The target is a Holliday junction resolvase from Nitrososphaerota.

Target sequence: MANSYVLGRSREHNLLNKLRTNGWFAIRGSGSKAGMVVVDGKKYFPIDIISVKKEKKKTIVWFIQVSKYLSDIDEIERKYLVKWAKKVGAEPVLAWTFEKRRKSNPKRGKWEFYNLISKKYIEINIKDSKK

Starting binder sequence: MSEELITIEFKGYRFVIPKSFYEQLYKDFERQFPGPISEDDLEILLTAVMAYAKFQGYSVEEVKQ

The predicted pose of the binder on its target:
């Protein structure tokens, strides 16, 4: 039986690697204690990944919350993801993948992204591997 | 025991951070972007350092001239 912590860590590792192969500098946000938020005695870690990419005219910073399902995002985590992204001029991004055991699912292994401020899905071509 | 601090000025901001904090980010950056650091690479690194400094609550202030 796969435990949910192990599966969640695997999803983060997968996204980190894909971001890096697509030109992003990407690091775990949860590696810093500063990312922890305490509300009513409960601990939250809203930022899973911080990534930075240079495009021709500007440098883009994403604060990313990784989830199995879009609906799994806690309202407090979403609130603080937005708050902290605004504080530093980053974009608050939700990222999820349909982790699949079905062989026929065309979205297997693909990541989807949503910007919480612009309210837009983000289309990026993330290559699965380099060969 | 006291942490050595460094001061970085970037894009009109001045931020004061522990040297060890900068060195951790630099080490991670070199691992991900091997080879000589271009001006574009430096902008990516310093943008990440500034975002992390603000996020961690280190001193970040606008420098006006």
């Amino acid at each position: 039986m796969a435990n949910s912590y192990v599966l969640g860590r695997s999803r983060e590792h997968n996204l980190l690697n894909k971001l890096r192969t697509n030109g992003w500098f990407a690091i775990r946000g949860s590696g810093s204690k500063a990312g922890m938020v305490v509300v009513d005695g409960k601990k939250y870690f809203p930022i899973d990944i911080i990534s930075v990419k240079k495009e021709k005219k500007k440098t883009i910073v994403w604060f990313i919350q990784v989830s199995k399902y879009l609906s799994d995002i806690d309202e407090i985590e979403r609130k603080y993801l937005v708050k902290w992204a605004k504080k530093v001029g980053a974009e608050p991004v939700l990222a999820w993948t349909f982790e699949k055991r079905r062989k026929s699912n065309p979205k297997r292994g693909k990541w989807e992204f949503y910007n919480l401020i612009s309210k837009k899905y983000i289309e990026i071509n993330i290559k699965d591997s380099k060969k | 025991m006291s942490e050595e601090l460094i001061t970085i000025e970037f894009k009109g901001y001045r931020f004061v951070i522990p040297k060890s904090f900068y060195e951790q980010l630099y080490k991670d950056f070199e691992r991900q972007f091997p080879g000589p650091i271009s001006e574009d690479d430096l902008e990516i690194l310093l943008t990440a350092v500034m975002a992390y400094a603000k996020f961690q609550g280190y001193s970040v202030e606008e420098v006006k001239q």

Every structure and effect described here is predicted, and none rests on a binding measurement.

## Step 1: Ile44 to Val, Tyr52 to Lys

Mutating the binder's Ile44 to Val and Tyr52 to Lys, both in helix 2, brings a predicted gain in complex formation. Val44 keeps the contacts with target Phe25, Val52 and Lys54. Binder Lys52 still touches target Ile50 and hydrogen-bonds to the backbone of target Arg28, but loses target Ile27. These contacts do not explain the gain. This design becomes the template for further mutations.

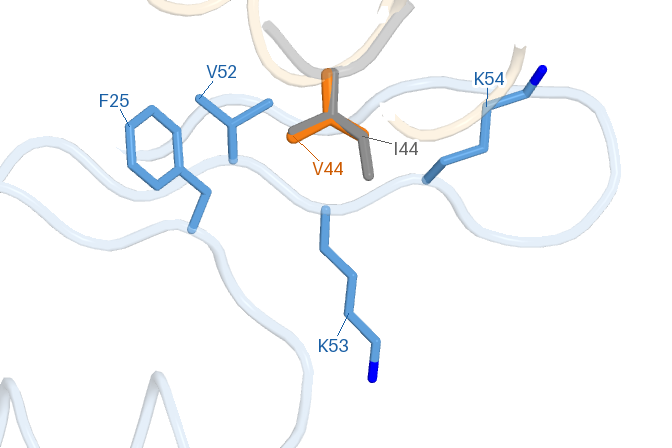
Ile44 to Val beside target Phe25, Val52 and Lys54, with the old side chain gray, the new one orange and target residues blue. Only one of the repeated predictions is pictured each time, with dashes for its possible hydrogen bonds; a bond that most other predictions lack is treated as absent in the text.

## Step 2: Phe29 to Met, Glu43 to Tyr

The binder with Phe29 to Met and Glu43 to Tyr is predicted to underperform the template. Met29, in helix 1, still meets target Phe25. In helix 2, Glu43 forms a salt bridge with target Lys54 and a hydrogen bond with target Thr59, whereas uncharged Tyr only grazes them, a likely cost. The template stays.

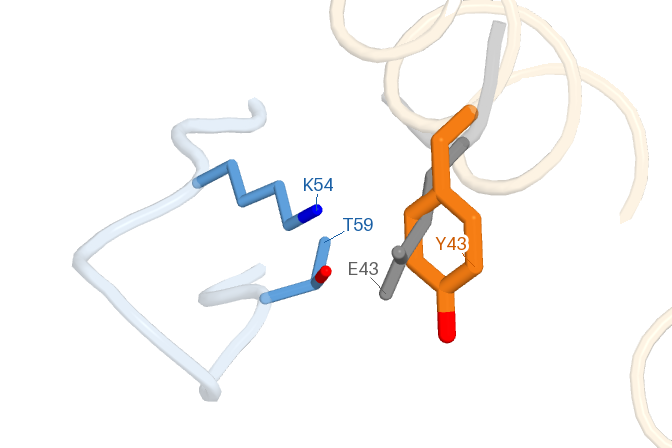
Glu43 to Tyr beside target Lys54 and Thr59.

## Step 3: Ile37 to Met, Phe55 to Tyr

With Ile37 to Met and Phe55 to Tyr, the modelled association seems to improve. Binder loop position 37 has no lasting target contact either way. Tyr55, in helix 2, keeps the ring against target Gly35, Ile47 and Trp84 and adds a hydroxyl, though no new contact accounts for the gain. Both mutations enter the template.

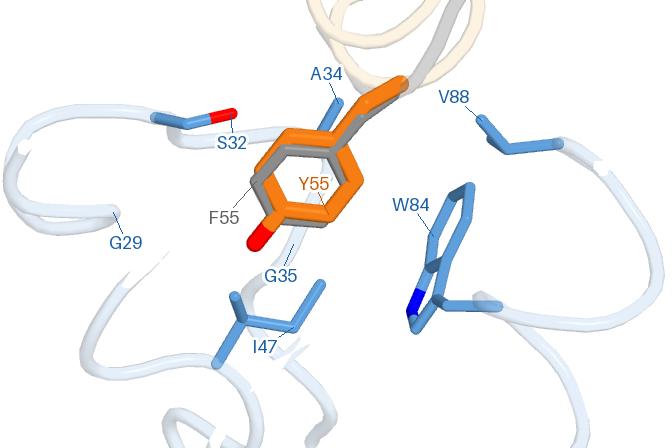
Phe55 to Tyr among target residues including Gly35, Ile47 and Trp84.

## Step 4: Glu9 to Asp, Lys54 to Thr

Introducing Glu9 to Asp and Lys54 to Thr into the binder is expected to raise binding. Strand position 9 stays off the interface. In helix 2, the old lysine touches only target Val88, while compact, uncharged Thr also meets target Trp84 and Lys87, plausibly a closer fit. Binder Tyr55 gains target Pro46 and a hydrogen bond to the target's Ile47 backbone, and binder Lys52 reaches target Ile27. Both mutations are carried forward.

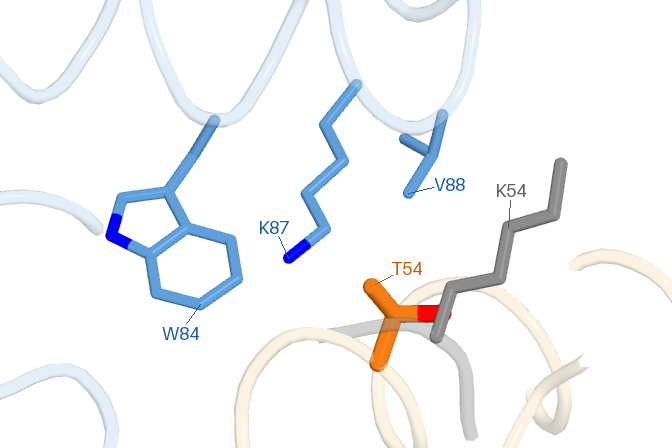
Lys54 to Thr beside target Trp84, Lys87 and Val88.

## Step 5: Asp28 to Tyr, Thr54 to Ile

For Asp28 to Tyr with Thr54 to Ile, the computed consequence is a loss in binding. Tyr28, in helix 1, touches target Phe25 just as Asp does. Ile54 loses target Trp84, and neighboring Tyr55 loses target Pro46, so the larger side chain may fit less well. Neither mutation is kept.

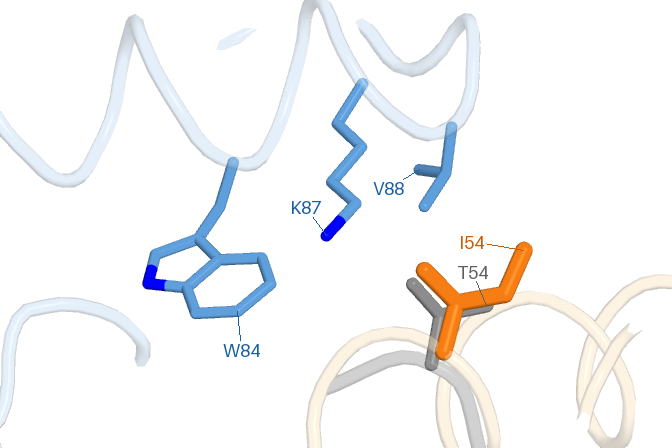
Thr54 to Ile beside target Trp84, Lys87 and Val88.

## Step 6: Tyr55 to Gln, Gly57 to Ser

The binder with Tyr55 to Gln and Gly57 to Ser falls short of the template in predicted binding. Gln55 finds a hydrogen bond to the target's Ser30 backbone but gives up the tyrosine's bonds and its contacts with target Pro46 and Ile47. A flexible amide probably replaces the ring poorly. Binder loop residue 57 also loses its faint contact with target Ala34. The template stands.

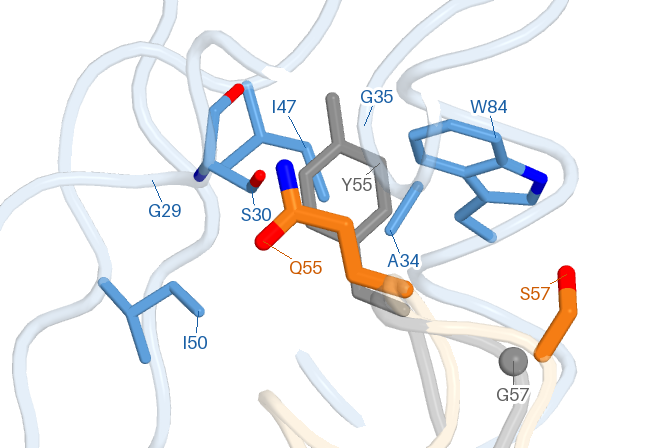
Tyr55 to Gln and Gly57 to Ser near target Ser30, Ala34, Ile47 and Trp84.

## Step 7: Phe29 to Trp, Val44 to Glu

With Phe29 to Trp and Val44 to Glu, the predicted association deteriorates sharply. Trp29 still touches target Phe25, but Glu44 leaves it, despite gaining a hydrogen bond to the target's Lys54 backbone. A carboxylate is probably ill-suited to this largely nonpolar spot. Both mutations are dropped.

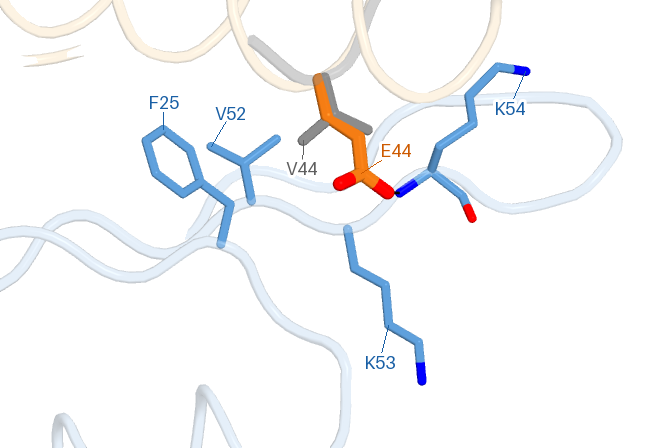
Val44 to Glu beside target Phe25, Val52, Lys53 and Lys54.

## Step 8: Ala48 to Thr, Gln56 to Lys

Introducing Ala48 to Thr and Gln56 to Lys, both in helix 2, is expected to lower binding. Thr48 adds target Val52 to its Phe25 contact, and Lys56 settles against target Ala34. However, binder Leu25 loses target Ile27, and binder Lys52 loses its hydrogen bond to target Arg28. Added bulk may shift the helix. The template is unchanged.

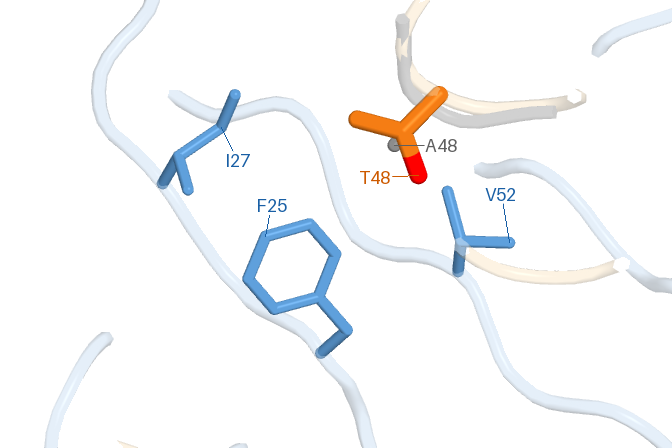
Ala48 to Thr beside target Phe25, Ile27 and Val52.

## Step 9: Lys11 to Glu, Val44 to Ala

Pairing Lys11 to Glu with Val44 to Ala gives a large predicted loss in complex formation. Binder loop position 11 stays clear of the target. Ala44 loses target Phe25 and Lys54 and only brushes target Val52, suggesting that a methyl group cannot fill the site. Binder Asp40 also loses its salt bridge to target Lys54. Neither mutation is retained.

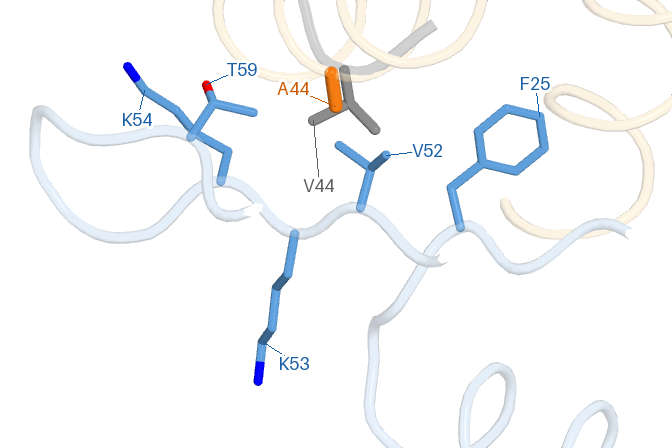
Val44 to Ala near target Phe25, Val52, Lys54 and Thr59.

## Step 10: Phe29 to Leu, Lys52 to Asp

The binder with Phe29 to Leu and Lys52 to Asp roughly matches the template in predicted binding. Leu29 preserves the nonpolar contact with target Phe25. The short Asp52 keeps target Ile50 but loses target Ile27 and the bond to target Arg28. Those contacts may be dispensable, or the mutations may offset each other. The template stays.

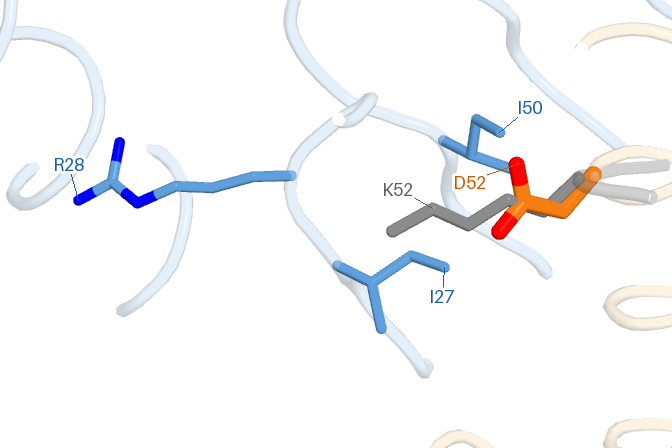
Lys52 to Asp beside target Ile27, Arg28 and Ile50.

## Step 11: Val44 to His, Tyr55 to Trp

With Val44 to His and Tyr55 to Trp, the modelled association deteriorates greatly. The binder cannot be placed reliably, so its new contacts are unknown. Both side chains grow at closely fitted sites, and either might disrupt them. The pair is discarded.

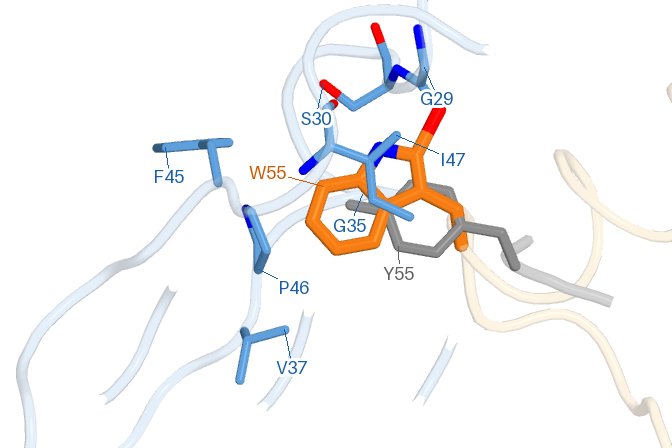
Tyr55 to Trp near target Gly35, Phe45, Pro46 and Ile47.

## Step 12: Glu43 to Tyr, Tyr55 to Gln

Introducing Glu43 to Tyr and Tyr55 to Gln is expected to lower binding substantially. Tyr43 touches target Thr59 but forms neither the salt bridge nor the hydrogen bond. Gln55 again trades the tyrosine's bonds for one to target Ser30. Two separate anchors probably weaken together, and the template remains.

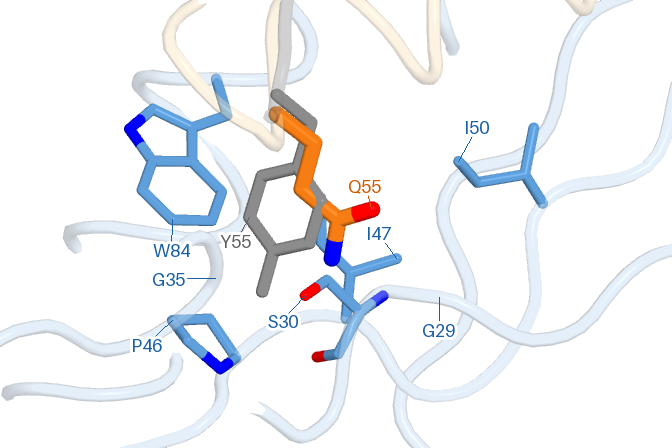
Tyr55 to Gln among target Ser30, Pro46, Ile47 and Trp84.

## Step 13: Thr54 to Lys, Gln56 to Leu

For Thr54 to Lys with Gln56 to Leu, the result is a computed loss in binding. Leu56 rests against target Ala34. The binder's restored lysine again touches only target Val88, and the contacts that its Lys52 and Tyr55 gain in step 4 disappear. This supports threonine at 54 without isolating its effect. Neither mutation is kept.

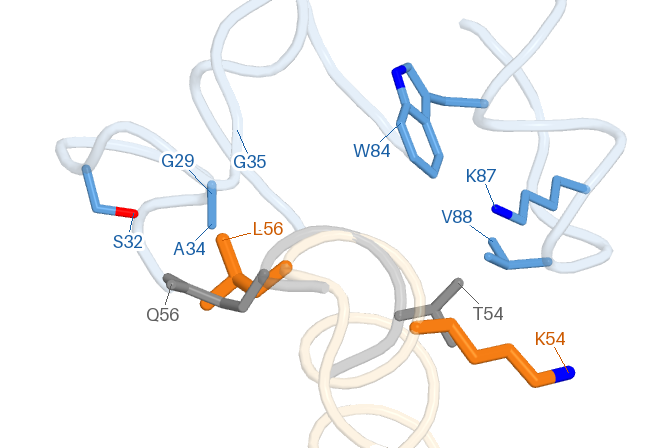
Thr54 to Lys and Gln56 to Leu near target Ala34, Trp84, Lys87 and Val88.

## Step 14: Glu43 to Lys, Leu45 to Ala

The binder with Glu43 to Lys and Leu45 to Ala is predicted to underperform the template by far. Lys43 replaces the salt bridge to target Lys54 with a like charge, which probably repels, and holds no contact. Ala45, also in helix 2, no longer reaches target Phe25, and binder Val44 loses it too. The template stands.

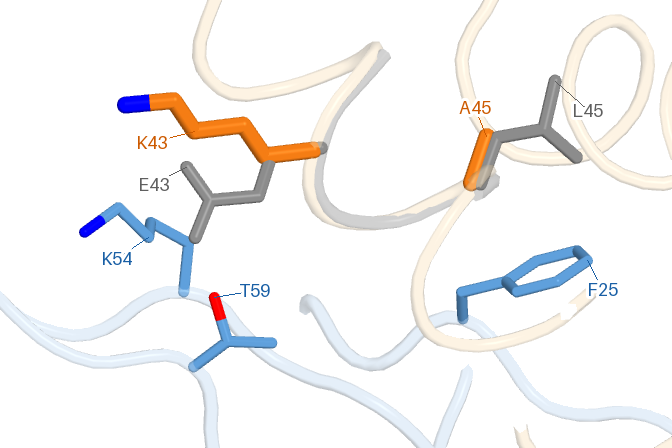
Glu43 to Lys and Leu45 to Ala near target Phe25, Lys54 and Thr59.

## Step 15: Glu43 to Trp, Gly57 to Val

With Glu43 to Trp and Gly57 to Val, the predicted association falls steeply. No trustworthy binding arrangement emerges to explain it. Trp cannot form the glutamate's salt bridge, and Val may strain the binder's loop, but both explanations are conjecture. The mutations are dropped.

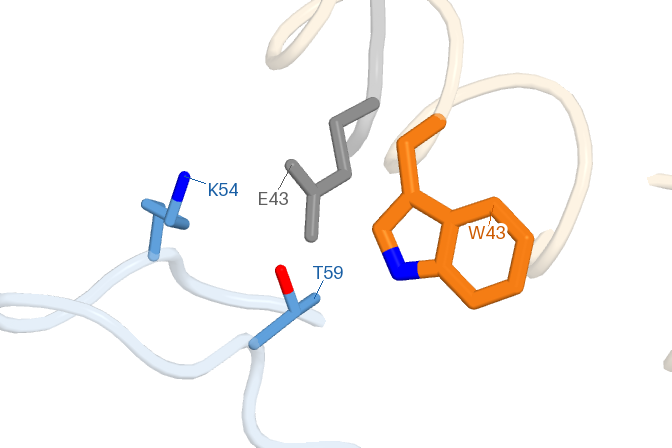
Glu43 to Trp, overlaid on the template's pose, beside target Lys54 and Thr59.

## Step 16: Phe33 to Leu, Gly57 to Ser

Introducing Phe33 to Leu and Gly57 to Ser is expected to lower binding greatly. In the loop after helix 1, Phe33 lies against target Gly23, Trp24 and Phe25. Leu holds none of these contacts, suggesting that the broad ring matters. Ser57 again loses target Ala34 and may share the cost. The template is unchanged.

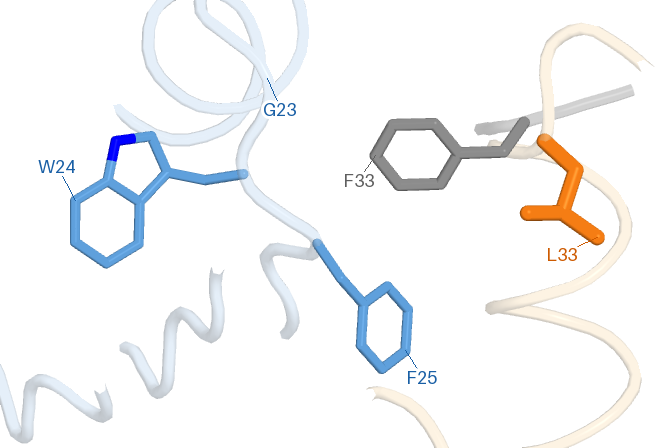
Phe33 to Leu beside target Gly23, Trp24 and Phe25.

## Step 17: Ala51 to Glu, Gln56 to Met

Combining Ala51 to Glu with Gln56 to Met brings a predicted loss in complex formation. In helix 2, Ala51 touches target Phe63. Glu also reaches target Val61 and Val88, but burying charge among nonpolar residues is probably costly, and binder Thr54 loses target Trp84 and Lys87. Met56, like Gln, only skims the target. Neither mutation is kept.

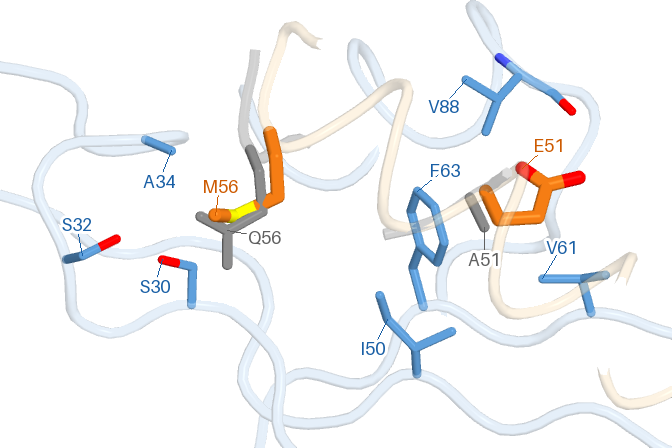
Ala51 to Glu and Gln56 to Met near target Ser32, Val61, Phe63 and Val88.

## What the predictions favor

The best design is the template from step 4, predicted with a confident interface to bind far better than the start. It carries Glu9 to Asp, Ile37 to Met, Ile44 to Val, Tyr52 to Lys, Lys54 to Thr and Phe55 to Tyr.

Final sequence: MSEELITIDFKGYRFVIPKSFYEQLYKDFERQFPGPMSEDDLEVLLTAVMAKATYQGYSVEEVKQ

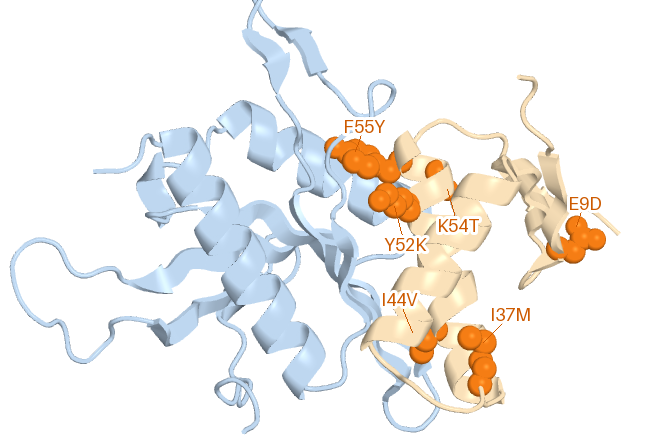
The final complex, with the target pale blue, the binder pale orange and side chains that differ from the start as orange spheres.

Because mutations come in pairs, individual preferences are inferences. The predictions favor nonpolar cover for target Phe25, from the binder's aromatic Phe33, branched Val44, Leu45, small Ala48 and a hydrophobic residue at 29. They favor acidic Asp40 and Glu43 facing target Lys54, Ala51 against target Phe63, compact Thr54 against target Trp84, Lys87 and Val88, and Tyr55 against the target's Gly35 and Ile47 loops. Binder position 52 appears more tolerant.

They disfavor losing the acid at binder position 43, placing charge at 44 or 51, trimming 44 or 45 to alanine, enlarging 48 or 54, and replacing Phe33, Tyr55 or Gly57.